# Reshaping a nanobody against a YraN family protein

The target is a YraN family protein from Marinomonas.

Target sequence: MQRKQAQTNDLPLKKTIGNQAEKLAKLFLENENLTFIENNFLCQFGEIDLIFTDSNSIIFVEVRYRSSKSRGSAAESITLSKQRKVSKSAQYWLKKQQLELSPIRFDAILFDGEVSINNLNWIKAIF

Starting nanobody, numbered sequentially rather than by an antibody scheme: DVQLQASGGGSVQAGGSLRLSCVASQNIFGVNNLGWYRQVPGSQRERVALILGGLRHYAGSVEGRFTISRDNAKNSIYLQMNNLKPEDSAVYYCRAYFGQDYWGQGTQVTVSS

In silico complex, binder last:
Amino acid sequence: MQRKQAQTNDLPLKKTIGNQAEKLAKLFLENENLTFIENNFLCQFGEIDLIFTDSNSIIFVEVRYRSSKSRGSAAESITLSKQRKVSKSAQYWLKKQQLELSPIRFDAILFDGEVSINNLNWIKAIF
Amino acid sequence: DVQLQASGGGSVQAGGSLRLSCVASQNIFGVNNLGWYRQVPGSQRERVALILGGLRHYAGSVEGRFTISRDNAKNSIYLQMNNLKPEDSAVYYCRAYFGQDYWGQGTQVTVSS
């Protein structure tokens, strides 16, 4: 029986829940006629959870979930700091594709409580 | 691991047409960031045409003349190049991106005046 420091011991569970949330968000958005491009783009400025297109725009999607929803209106909001990181990461991604002038949009998929369709909230153009 | 084989280059007079083909070694059904790039000596690779999900993007210098397409059943990406100009002379590379870049070996297009 191992009693080691909790922070690293919690990573597999949180990673599994995060993977489930992203997987469900992806399926949901595909059913809404968006086309999946890639997930988990990582760069020096931050990370983008999902990248999609619709018929006109490239859509950068943040996926968030909260197992302790009752605590947290602050946990629902995407901070100005996070918005800046996501925006910089999107611009970096666009530059790599040579798509700097393309129309873009930032969306969020929020799960309040269990990761399920019933708890899914899709917020278009959150900033 | 995906390997891309580009073909269809050649020499053509200005105003002519060529069709480039790129065959992937594996199923590209789920790949939605696919494109053609070109490079002249001394320059960086330039995006010529891109399939990005449901979007198609073209460099301004080729819009209206070039058409990118894909055939998932044949694991292939195509670039139809019409009304070719000497400025279109380059090595053309196909690209597939999913988590990382996969590049074809290139095919030379030479357009003479």

Every structure and outcome here is a computed view of the interface, and none is a laboratory measurement.

## The CDR2 loop

Q: Binder L52 rests on target I37, T53, I58 and W93, the G54 backbone hydrogen-bonds to target T53, H57 touches target L99, and F98 has no steady partner. What does L52->I/G54->K/H57->D/F98->D do?

A: It outperforms the start in silico and becomes the reference, the design that the next step builds on. Binder I52 and D57 touch target L99, while D98 grazes target E38. Binder K54 keeps the backbone bond, touches target D54 and bonds to the backbone of target N33. No single swap can take the credit.

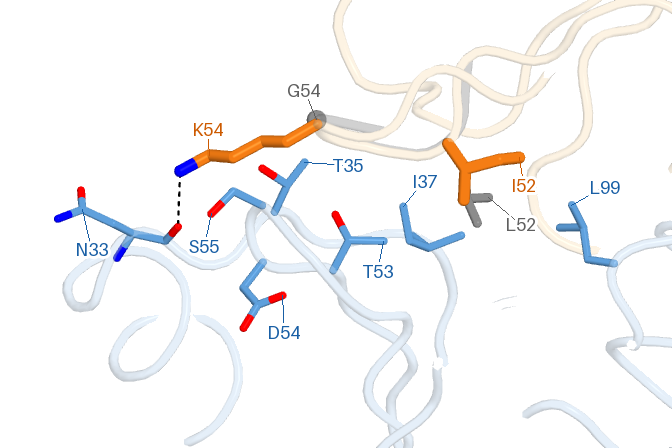
L52->I/G54->K near target N33, T53 and L99, with old side chains gray, new ones orange and target residues blue. The close-ups each come from a single predicted structure, whose polar contacts are dashed; the text follows the consensus of the predictions, so the two can differ.

Q: Binder G30 has no steady contact, and L55 lies against target T53, S55, N56 and S57. How does G30->N/L55->Q fare?

A: Computed binding goes up, and both swaps join the reference. Binder Q55 bonds to the backbone of target D54 and S57, although binder I52 and K54 loosen their contacts. N30 still has no partner, so glutamine's fit to this polar loop is the likelier, though unproven, cause.

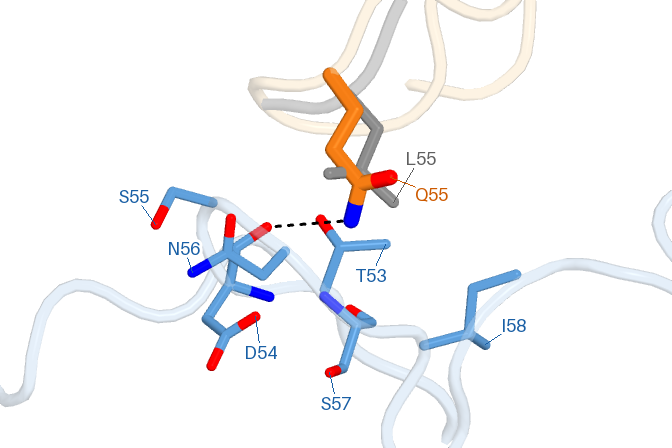
L55->Q beside target D54, S55, N56 and S57.

Q: Binder I52 now only grazes target I37, T53, I58, W93 and L99, while Q55 bonds to the target loop. What about I52->W/Q55->L?

A: It ranks far worse, with no reliable bound arrangement predicted. Leucine was accommodated at binder position 55 earlier, which points to tryptophan's bulk.

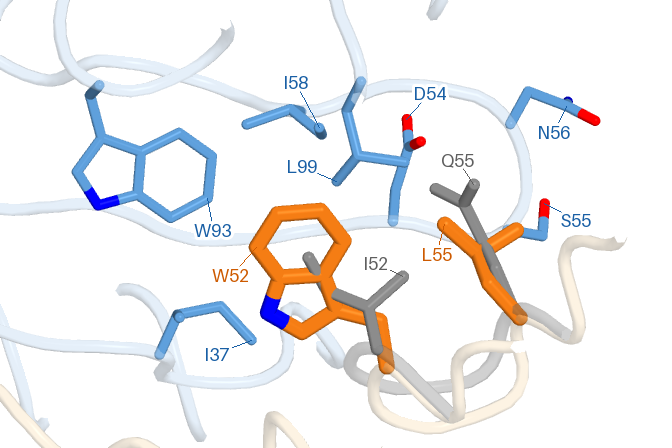
I52->W/Q55->L overlaid on the reference pose near target I37, S55 and W93.

## Around target T35, I37 and Q97

Q: Binder N33 hydrogen-bonds to target Q97, and G53 skims target T35, I37 and T53. What follows from N33->Y/G53->S?

A: The pair is expected to hurt greatly. Binder Y33 keeps the bond and meets target I37, W93 and L99, while S53 bonds to target T35. However, the nanobody shifts, losing its Q55 backbone bonds and its D57 contact. The added bulk may push CDR2 out of place.

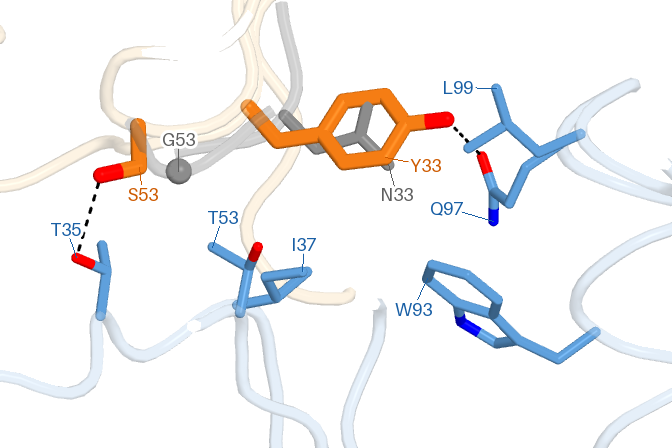
N33->Y/G53->S near target T35, W93 and Q97.

Q: Binder N32 touches target T35 and bonds to the target F36 backbone, R95 bonds to target Q97, and K54 and D98 make only glancing contacts. How does N32->D/K54->R/R95->T/D98->S compare?

A: Computed binding drops sharply, and no dependable pose emerges. Disrupting both hydrogen bonds could explain this, but the swaps cannot be separated.

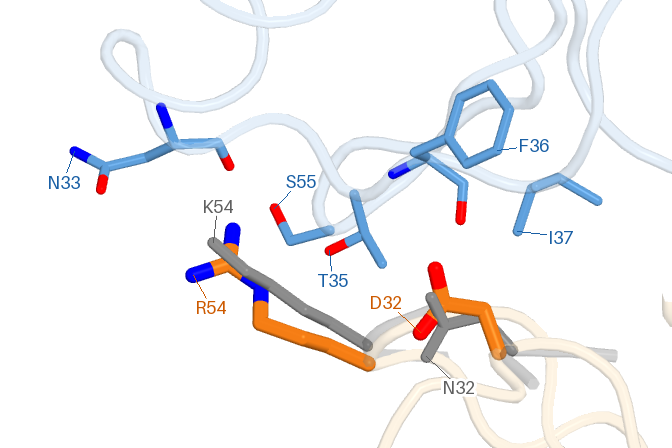
N32->D/K54->R overlaid on the reference pose near target N33, T35 and F36.

Q: Binder I52 sits lightly on the patch around target I58 and L99. What does I52->Q do alone?

A: This is expected to be a much weaker binder, with no clear placement. A polar amide probably suits this largely nonpolar patch poorly, so even a light contact can matter.

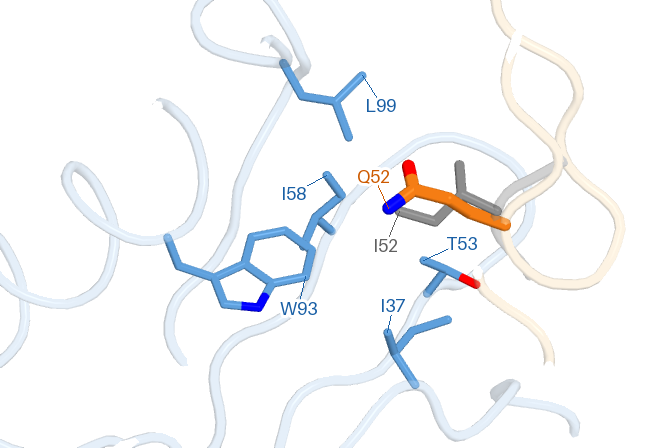
I52->Q overlaid on the reference pose near target I58, W93 and L99.

Q: Binder Q55 bonds to the backbone of target D54 and S57, and R95 to target Q97. What about Q55->V/R95->I?

A: It underperforms badly in silico, leaving the pose uncertain. Neither new side chain can form hydrogen bonds, a plausible cost at either site.

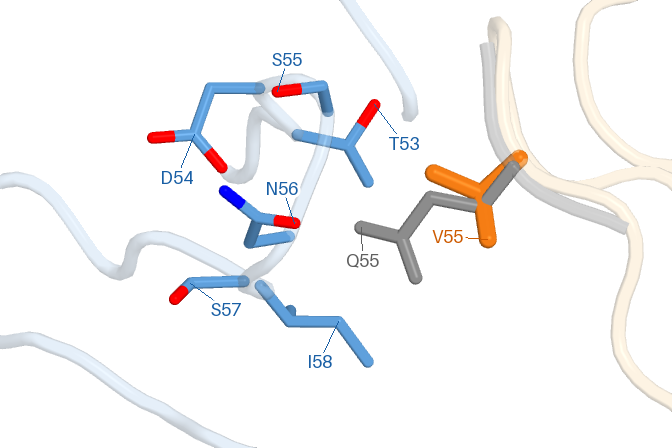
Q55->V overlaid on the reference pose near target D54 and S57.

## Around target E38 and its neighbors

Q: Binder Y97 bonds to target E38 and leans on target Q97. Binder N32, G53 and Q55 meet target F36, T35 and D54, respectively. How does N32->V/G53->L/Q55->K/Y97->K fare?

A: It ranks far below the reference and has no trustworthy pose. Several hydrogen-bonding groups change as a glycine gains bulk, so the cause stays open.

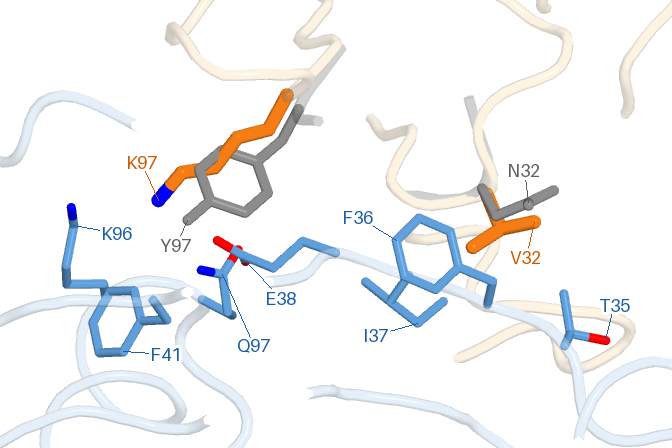
N32->V/Y97->K overlaid on the reference pose near target F36 and E38.

Q: Binder I52 and G53 both skim target I37 and T53, Q55 holds the target loop, and Y97 bonds to target E38. What does I52->R/G53->A/Q55->S/Y97->P bring?

A: Computed binding falls steeply, with no convincing complex. A charge on the nonpolar patch and the loss of tyrosine's ring and hydroxyl are both suspects.

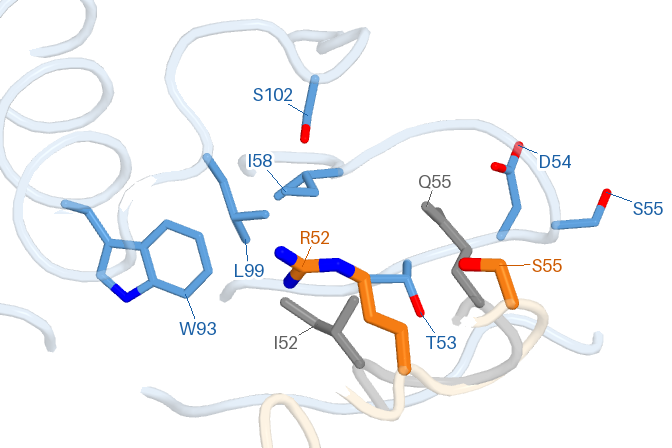
I52->R/Q55->S overlaid on the reference pose near target D54, I58 and W93.

Q: Binder G99 only brushes target E38. What happens with G99->Q?

A: The swap is expected to hurt. Binder Q99 rests on target E38 and bonds to target N39, and I52 regains target L99, but Y97 loses target Q97. These contacts do not clearly explain the decline, though CDR3 may need glycine's flexibility.

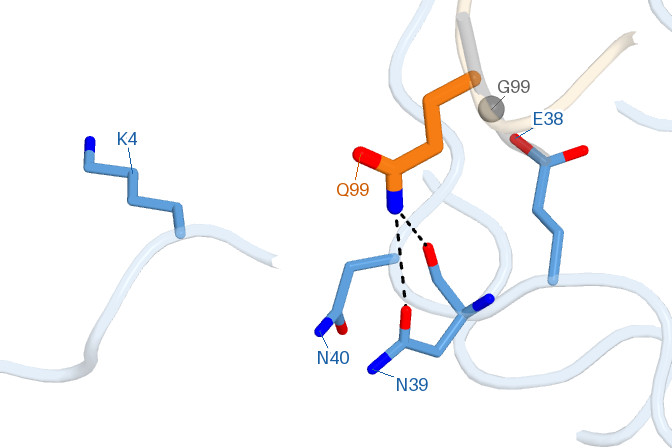
G99->Q beside target E38 and N39.

Q: Binder G53 lies close to target T35, and Y97 contacts target E38 and Q97. How does G53->Y/Y97->H compare?

A: It ranks much worse, and its position is unresolved. Tyrosine may crowd the glycine site, while the shorter histidine may fail to reach target E38.

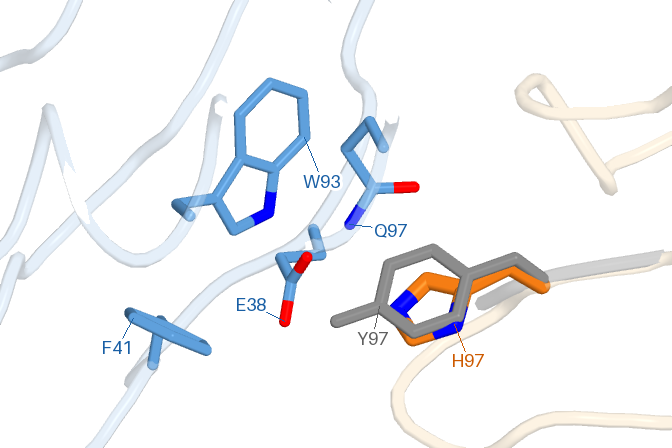
Y97->H overlaid on the reference pose near target E38 and W93.

Q: Binder N32 bonds to the target F36 backbone, and Y97 to target E38. What about N32->Q/Y97->A?

A: A far weaker binder is expected, without a settled pose. The longer amide may miss its backbone partner, and alanine offers neither ring nor hydroxyl.

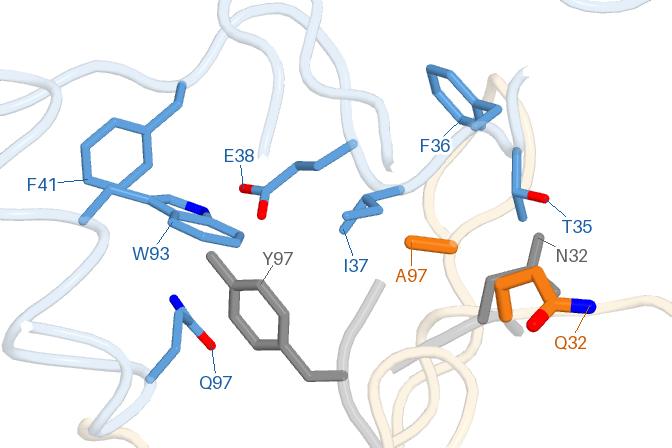
N32->Q/Y97->A near target F36 and E38.

## The CDR1 loop

Q: Binder N33 hydrogen-bonds to target Q97. What does N33->L do?

A: It is expected to help, and enters the reference. Binder L33 trades the bond for packing against target I37, W93 and Q97. Binder I52 settles onto target T53 and L99, and Q55 gains a bond to target T53, while D57 eases off target L99 and Y97 off target Q97. Leucine probably covers the nonpolar surface without the displacement seen with N33->Y/G53->S.

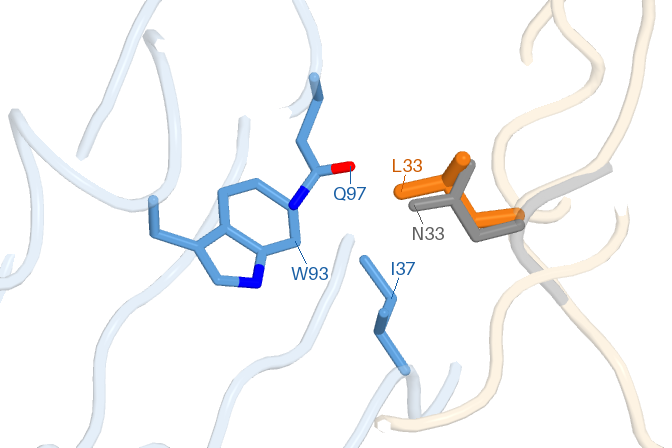
N33->L beside target I37, W93 and Q97.

Q: Next door, binder N32 touches target T35 and bonds to the target F36 backbone. How does N32->L fare?

A: Computed binding goes down sharply, and no reliable pose remains. Leucine cannot make that bond. Since the steps with aspartate, valine or glutamine here also ranked far worse, asparagine's length and amide probably both matter.

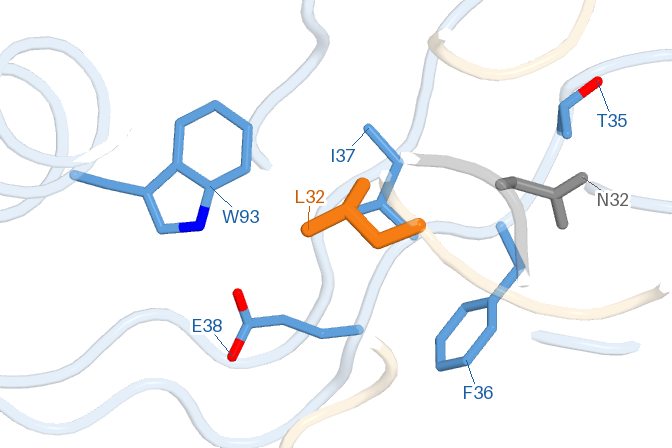
N32->L overlaid on the reference pose near target T35 and F36.

## The CDR2 and CDR3 contacts

Q: Binder Q55 bonds to target T53 and the target D54 backbone, and touches target S55 and N56. What follows from Q55->T?

A: The ranking is essentially unchanged, and the reference keeps glutamine. Binder T55 retains only the contact with target S55, suggesting that glutamine's hydrogen bonds are dispensable.

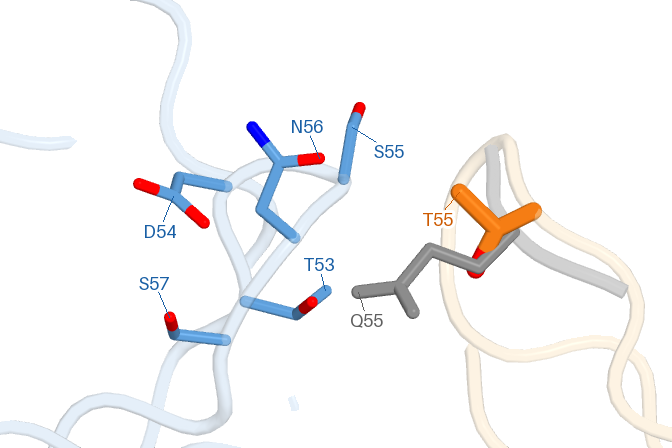
Q55->T beside target T53, D54 and S55.

Q: Binder I52 rests on target T53 and L99, while Y97 bonds to target E38 and now touches target W93. What about I52->Q/Y97->Q?

A: The pair underperforms heavily in silico and cannot be placed with confidence. I52->Q was damaging alone in an earlier reference, so this step says little about the tyrosine.

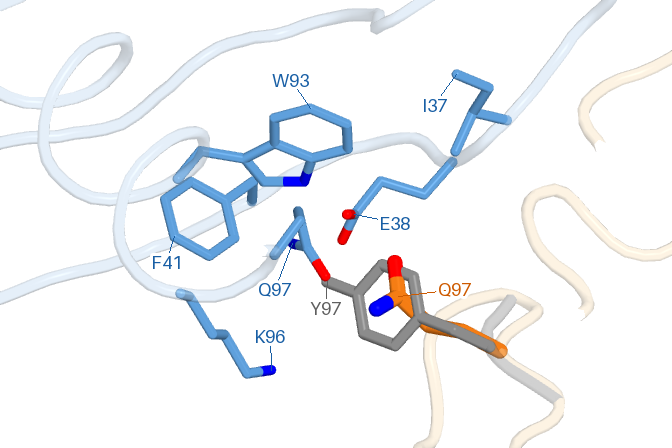
Y97->Q overlaid on the reference pose near target E38 and W93.

Q: Binder I52 and Q55 share target T53, Y97 holds target E38, and D98 grazes target I37 and E38. How does I52->F/Q55->N/Y97->T/D98->L compare?

A: It is expected to bind far more weakly, with no credible pose. Phenylalanine may be too bulky, as suspected for tryptophan, but losing tyrosine could matter as much.

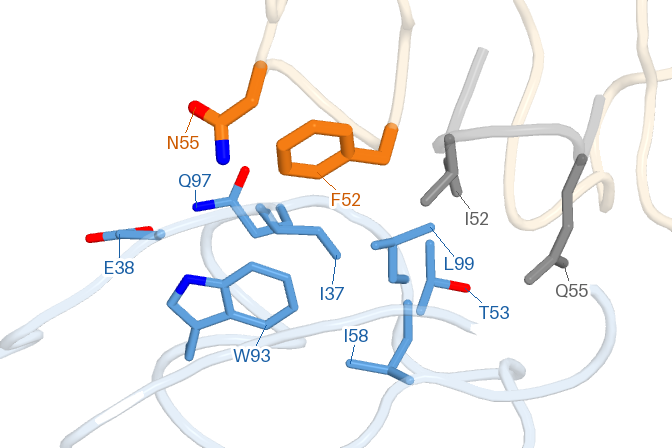
I52->F/Q55->N near target T53, I58 and L99.

Q: Binder D57 scarcely reaches target L99, and Y97 contacts target E38 and W93. What does D57->S/Y97->L do?

A: It ranks far worse. Binder S57 keeps the faint contact, while L97 touches target E38 without the hydrogen bond or the packing on target W93. Binder Q55 also loses target N56. The missing tyrosine is the likelier cause, though it is never swapped alone.

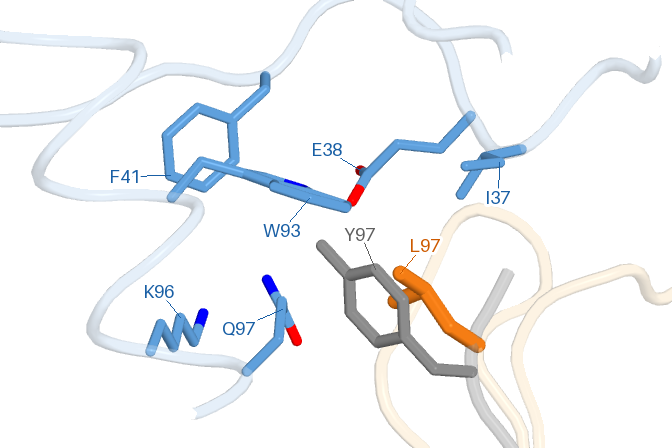
Y97->L near target E38 and W93.

## The whole interface

The best design comes from the N33->L step and carries G30->N/N33->L/L52->I/G54->K/L55->Q/H57->D/F98->D. It far outperforms the start in silico, and its interface is predicted with confidence.

Final sequence: DVQLQASGGGSVQAGGSLRLSCVASQNIFNVNLLGWYRQVPGSQRERVALIIGKQRDYAGSVEGRFTISRDNAKNSIYLQMNNLKPEDSAVYYCRAYDGQDYWGQGTQVTVSS

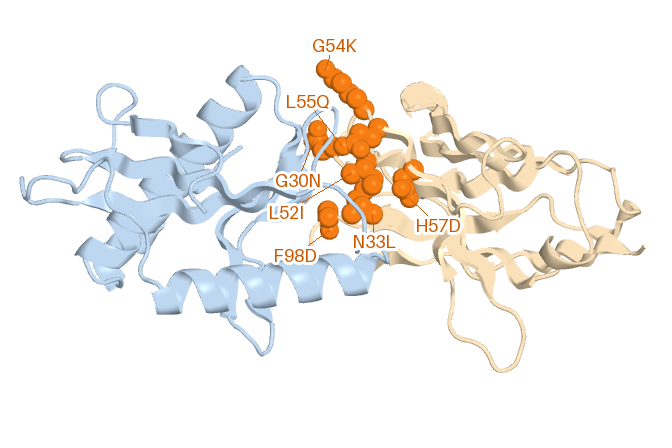
The final complex, with the target pale blue, the binder pale orange and side chains that differ from the start as orange spheres.

The predictions favor medium-sized aliphatic side chains at binder positions 33 and 52, covering the patch around target I37, W93 and L99. Beside it, they favor binder N32 for the target F36 backbone and, on less direct evidence, Y97 for target E38 and R95 for target Q97. Binder position 55 accepts glutamine or threonine.

Other modelled contacts go untested: binder Y37 bonds to target Q97, R45 and R47 hold target Q98, L50 covers target L99, and D101 forms a salt bridge with target K96.

The predictions disfavor replacing binder N32 or Y97, putting polar or aromatic side chains at binder position 52, and enlarging binder G53 or G99. Of these, only N32->L, I52->Q and G99->Q are tested alone.